# A minibinder against archaeal ribosomal protein L30

A tryptophan near the start of a helix is the most distinctive residue of this site on 50S ribosomal protein L30 from a Nitrososphaerota archaeon. An arginine and a lysine on another helix add positive charge, and loops contribute polar side chains. All structures here are modelled, and the effect of each mutation is deduced from how a prediction rates the interface, with nothing measured.

Target sequence: MALLVVRIRGTINVPYWALTTLKNLYLNKKFSATLVPETSNYLGMLRKINQWVAWSKADSDIVKTLIEKRGKKRAPKSTSKTKKDGENSGEFKGIDELVDVIINDKLKFSELRNFKPWFNLNSPKGGFKRNTKKQFSDGGILGNNKDLLEIVKKMV

Starting binder, 67 residues: GISVEELRRRFPGIPREHLRSFRNMVYSALEDGASPEEIEREAREFARDVKLDPRRLLEVYRVIARQ

A model of the two together, with the target as the first chain:
């Protein structure tokens, strides 16, 4: 099951080791978001940066909404002659098939050649209802947050 | 689970913010079913990143895991 990851806290006073992990996840700006597979490696990366991000298991509806409303297509490279992009990212019959392969961790969102591997979200309509500097387990929104998808609906 | 305040009493030399973040990391890893070896590796990396003695954070992990 793919994880939706949202960067909640900004760039002020972020230590270098956390910035490196945030960059590797394409989370370079406050309220940037991405989709990653639910693997031990990605969960370890998320645990490392748990003070700056919130994450949750995605559902098909939120993934479809993000791609449709916030998806950023890549410009084709003028020198690309390979068939790799078409085989992995450009051969889907529609958005529903694309959402299915992403949500089920069959294909990484970051490996799609025709989309940038991040979304830029708005601040949530109505603001955050919980503390943005505390973990979900402590009454905040950071870390593994089962309510994240409802928050993100207000940020698209 | 063991509170951050109880951890502060047992480990007063570790800054509160590091105990809180480390505790959250350990409980998240336990929920994910991470092996003890994986959690110990993450504890050593955490200690390196925040410039703490890794043996102290491994002790914190052992206290958390006994709960």

Every mutation is in the binder. Each mutant is compared with the parent sequence, meaning the best design up to that point.

## The acidic face of helix 3

A mutant with aspartate in place of Ser28 and proline in place of Glu42 scores far below the starting design. In the parent, Ser28 on helix 2 rests against the target's Arg47, and Glu42 on helix 3 forms a salt bridge with it. The mutant has no reliable docking position. Proline removes a charge and may distort the helix, but its effect cannot be separated from that of the aspartate.

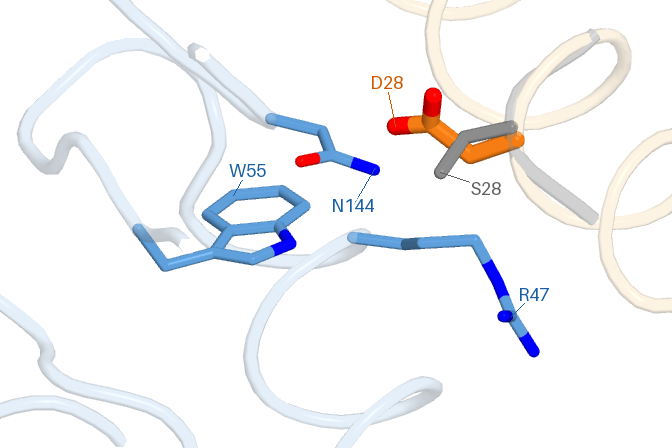
Aspartate in place of Ser28, overlaid on the parent's pose near the target's Arg47, Trp55 and Asn144, with the old side chain gray, the new one orange and target residues blue. Throughout, dashed lines are the polar contacts of just the one model drawn; some don't hold up in repeat predictions, and the text doesn't count them.

Phenylalanine in place of both Glu38 and Glu42, with serine in place of Asp49, is strongly disfavored by the calculation. These helix 3 acids pair with the target's Arg47 and Lys48, and Asp49 also meets its Trp17. No dependable complex emerges, plausibly because so much charge complementarity disappears at once.

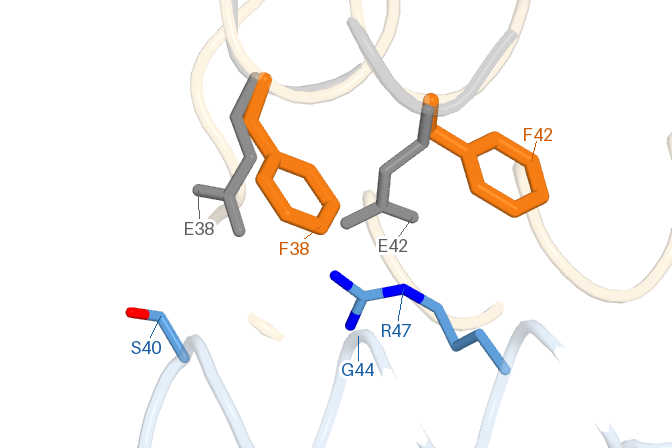
Phenylalanine in place of Glu38 and Glu42, overlaid on the parent's pose near the target's Ser40, Gly44 and Arg47.

With only isoleucine in place of Asp49, the binder is predicted to bind much more weakly. The aspartate lies against the target's Trp17, shares a backbone hydrogen bond with it and pairs with Lys48. The mutant cannot be placed with confidence, suggesting that a branched hydrocarbon is a poor substitute for the carboxylate.

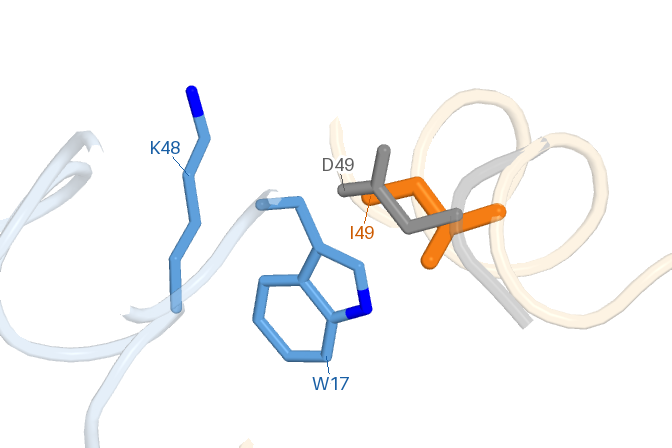
Isoleucine in place of Asp49, with the target's Trp17 and Lys48.

Aspartate in place of Glu38 makes the modelled interaction much stronger. The shorter acid gives up the salt bridge to the target's Arg47 and only grazes Ser40. Elsewhere, binder Met25 moves from the target's Arg47 to Lys48, Asp32 trades contact with Leu43 for a hydrogen bond to Asn144, and Glu42 settles against Gly44. Binder Asn24 leaves the target's Gln135. The gain may come from this rearrangement, since local contacts do not explain it. This mutant becomes the parent sequence.

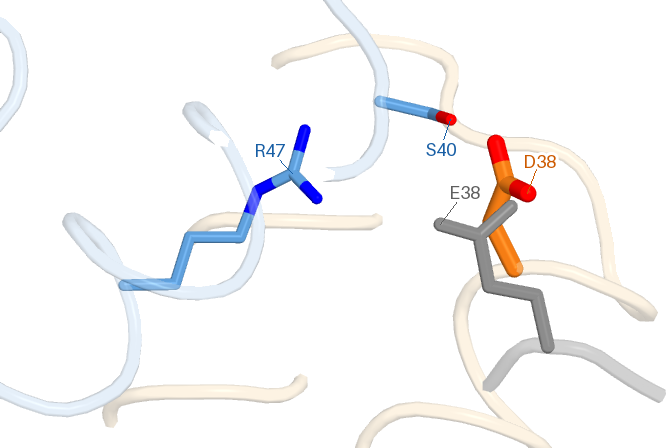
Aspartate in place of Glu38, with the target's Ser40 and Arg47.

## Helix 2 and the contacts around Lys48 of the target

Tryptophan in place of Met25, together with glycine in place of Lys51, scores far below the new parent. Met25 on helix 2 leans on the target's Lys48, while Lys51 sits in a loop without lasting target contact. The prediction finds no settled arrangement for the mutant. Either the bulky indole or a more flexible loop could be responsible.

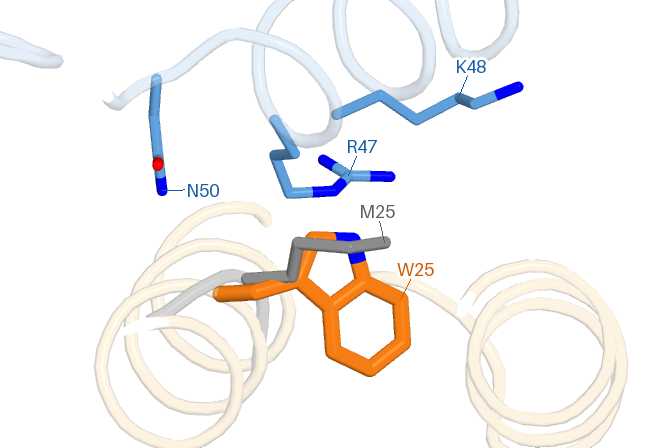
Tryptophan in place of Met25, with the target's Arg47, Lys48 and Asn50.

Histidine in place of Glu31 and methionine in place of Asp49 make the modelled interaction much weaker. Position 31 on helix 2 stays peripheral, brushing the target's Asn144 instead of Ser137. Met49 touches the target's Trp17 and Lys48 but cannot keep the salt bridge to the lysine. The binder shifts, and although its Glu45 now pairs with Lys48, the contacts gained with Asp38 vanish. The missing carboxylate at position 49 is the likelier cause, given the isoleucine result.

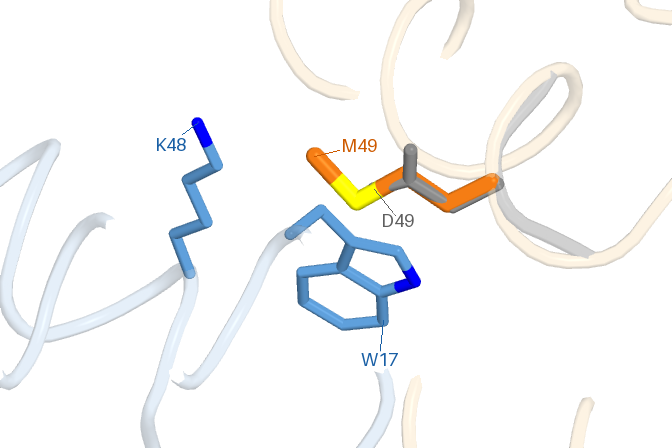
Methionine in place of Asp49 near the target's Trp17 and Lys48, with the parent overlaid on the new pose.

A mutant carrying just tyrosine in place of Met25 is predicted to bind far more weakly. The methionine's contact with the target's Lys48 gives way to an uncertain placement of the whole binder. In this parent, a rigid ring may fit less readily than a flexible chain.

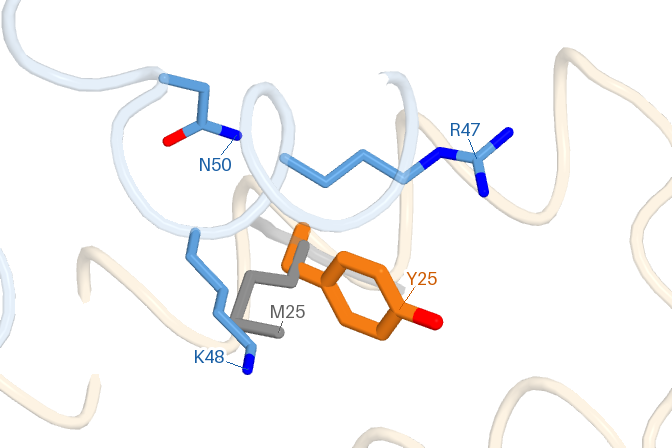
Tyrosine in place of Met25, with the target's Arg47, Lys48 and Asn50.

Alanine in place of Glu31 scores about level with the parent, which is retained. The glutamate only skims the target's Ser137, and alanine makes no persistent contact, so this side chain appears to contribute little.

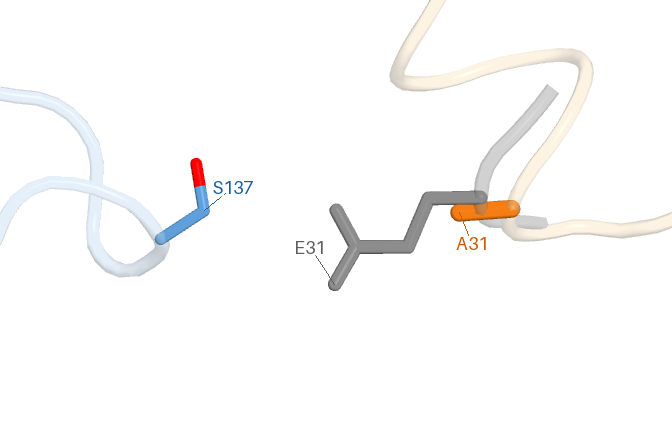
Alanine in place of Glu31, with the target's Ser137.

The combination of valine in place of Ile14, lysine in place of Glu17 and valine in place of Ser21 is favored by the calculation. Binder positions 14, in a loop, and 17, on helix 2, have no steady target contact before or after. Further along helix 2, Val21 exchanges the serine's hydrogen bond to the target's Gln51 for light contact with Trp17 and Gln51. A nonpolar group may suit the neighboring indole, but no mutation is isolated. All three are carried forward.

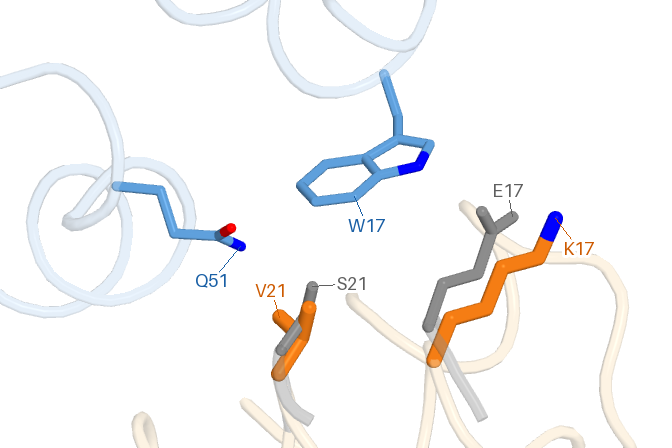
Valine in place of Ser21 and lysine in place of Glu17, with the target's Trp17 and Gln51.

Tyrosine in place of Met25, now with glutamate in place of Asp38, is predicted to bind more tightly. Where methionine touched the target's Lys48, tyrosine spans Trp17, Arg47 and Lys48, and Glu38 restores its salt bridge to Arg47. The binder repositions, bringing its Arg20 against the target's Gln51, Val21 against Trp52 and Arg23 into a salt bridge with Asp138. The binder's Ala29, Asp32 and Glu42 give up contacts with Arg47, Asn144 and Gly44, respectively.

An aromatic ring can lie well against an indole and long basic side chains. Since tyrosine was disfavored earlier, its fit here probably depends on Glu38, the preceding three mutations, or both. This mutant becomes the parent.

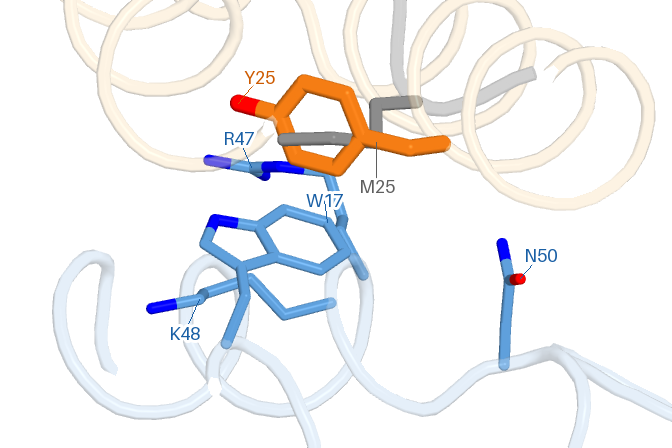
Tyrosine in place of Met25, with the target's Trp17, Arg47, Lys48 and Asn50.

## The flanks of helix 2

Tryptophan in place of Arg20 scores below the parent. On helix 2, the arginine rests against the target's Gln51, and tryptophan instead hydrogen-bonds to it, including through the backbone. However, binder Arg23 loses its salt bridge to the target's Asp138, and Asn24 loses a contact with Gln135 that is present again in this parent. These losses seem to outweigh the local gain.

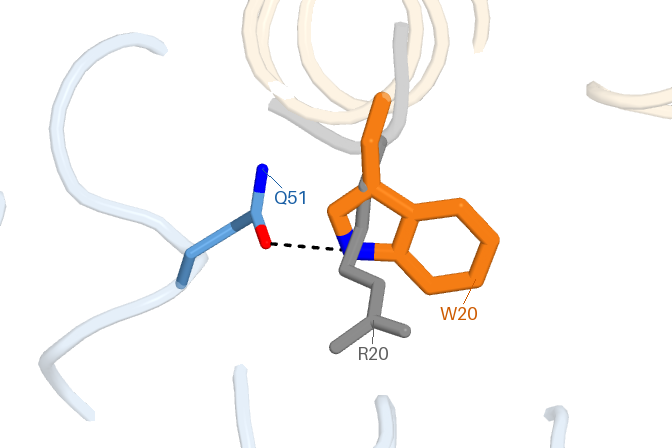
Tryptophan in place of Arg20, with the target's Gln51.

With leucine in place of Ala34, the modelled interaction gets weaker. This residue in the loop between helices 2 and 3 goes from scarcely reaching the target's Arg47 to lying against it. Binder Val21 and Glu42 add contact with the target's Gln51 and Trp17, but the salt bridge from Glu38 to Arg47 breaks. The larger side chain may obstruct that pairing.

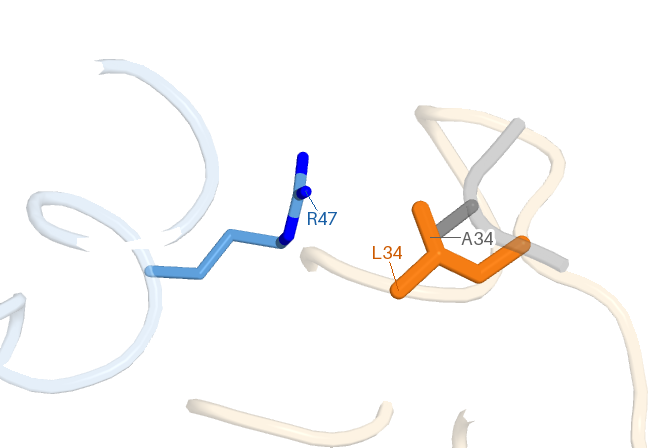
Leucine in place of Ala34, with the target's Arg47.

Proline in place of Ala29, combined with phenylalanine in place of Glu42, is heavily disfavored by the calculation. Ala29 on helix 2 makes marginal contact with the target's Arg47, whereas Glu42 now hydrogen-bonds to Trp17 and both lies against and pairs with Lys48. The mutant has no well-defined binding mode. A disrupted helix, the lost polar contacts, or both could account for this.

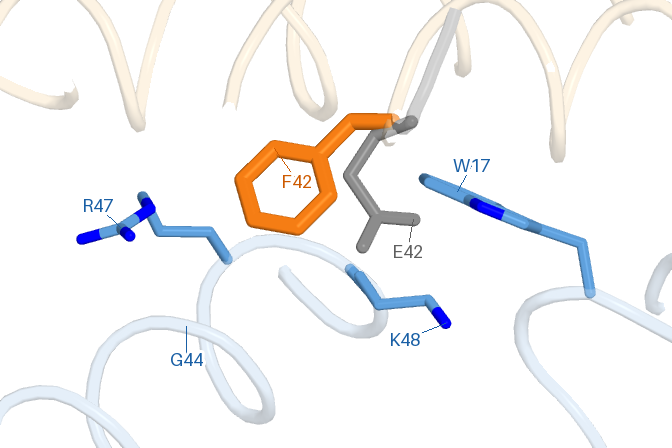
Phenylalanine in place of Glu42, overlaid on the parent's pose near the target's Trp17, Gly44, Arg47 and Lys48.

Phenylalanine in place of Ala34 is predicted to bind much more weakly. Alanine sits just within reach of the target's Arg47, and with the ring there the complex cannot be modelled reliably. Taken with the leucine result, this suggests limited room beside the arginine.

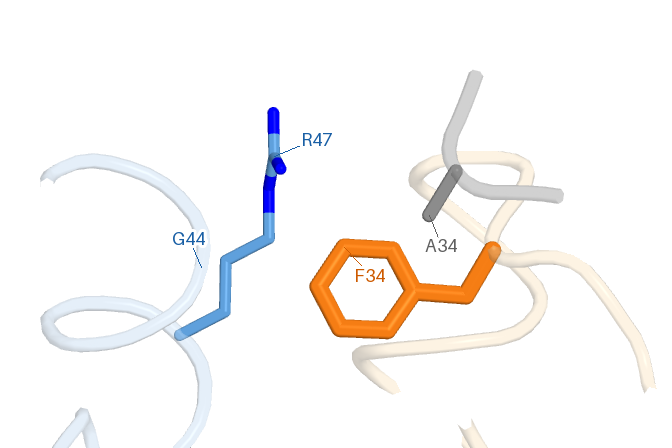
Phenylalanine in place of Ala34, with the target's Gly44 and Arg47.

## Helix 3 against the target's Pro15, Tyr16 and Trp17

A mutant with glutamine in place of Ala29 and valine in place of Phe46 scores far below the parent. Phe46 on helix 3 covers the target's Pro15 and Trp17, while Ala29 lies at the edge of Arg47. No convincing complex is predicted. Valine may be too small to cover those rings, though glutamine could also crowd the arginine.

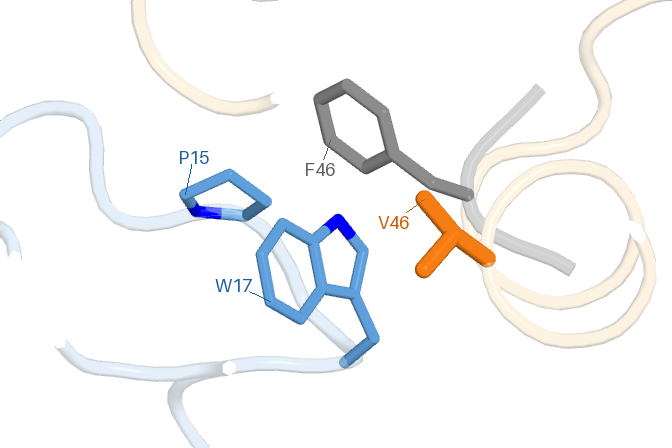
Valine in place of Phe46, with the target's Pro15 and Trp17.

Asparagine in place of Asp49 makes the modelled interaction much weaker. In this parent, the aspartate lies against the target's Tyr16 and Trp17 and hydrogen-bonds to their backbone. Asparagine keeps only the packing with Trp17. New contacts form at binder Val21, Ser28 and Glu45, but Arg20, Arg23 and Asn24 lose interactions with the target's Gln51, Asp138 and Asn50, respectively. The two side chains are nearly the same size, so the carboxylate itself appears to matter, probably as an acceptor for backbone amides at the start of the target's helix.

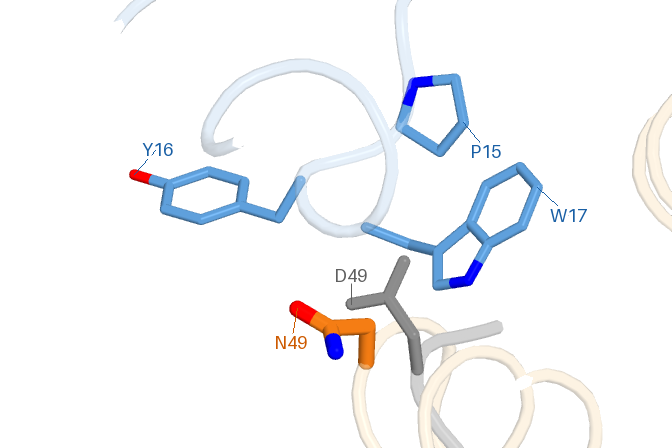
Asparagine in place of Asp49, with the target's Pro15, Tyr16 and Trp17.

## What the target favors

The best design carries Val14, Lys17, Val21 and Tyr25, with position 38 back at its original glutamate. It scores far above the starting design, and its interface is predicted with confidence.

Final sequence: GISVEELRRRFPGVPRKHLRVFRNYVYSALEDGASPEEIEREAREFARDVKLDPRRLLEVYRVIARQ

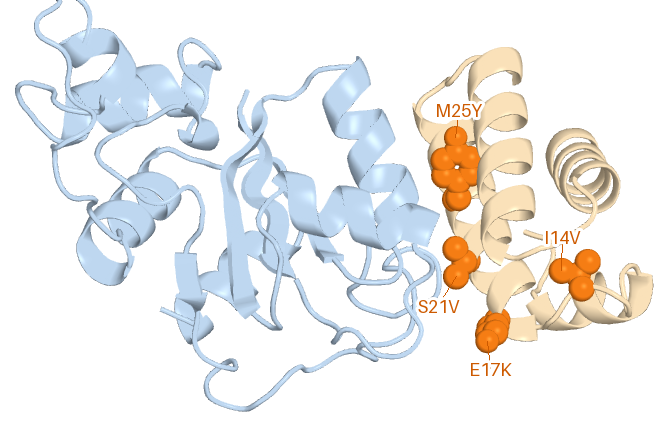
The final complex, with the target pale blue, the binder pale orange and side chains that differ from the start as orange spheres.

The predictions favor acidic side chains facing the target's basic pair: binder Asp32 and Glu38 at Arg47, and Glu42 at Lys48. Position 38 accepts either acid, depending on its surroundings. The clearest preference is for aspartate at position 49, against the backbone of the target's Tyr16 and Trp17, where even asparagine is strongly disfavored.

Around the target's Trp17, the preferred design places nonpolar and aromatic groups at Val21, Tyr25 and Phe46, although none is shown to help on its own and tyrosine is favored only alongside other changes. At the polar edge, binder Arg20, Arg23 and Asn24 engage the target's Gln51, Asp138, Asn50 and Gln135, while position 31 tolerates alanine.

The calculations argue against bulk at position 34, tryptophan at position 20 and removal of the charge at position 49. Mutants that put proline into the contacting helices or replace Glu42 or Phe46 also fare badly, though always in combination with other mutations.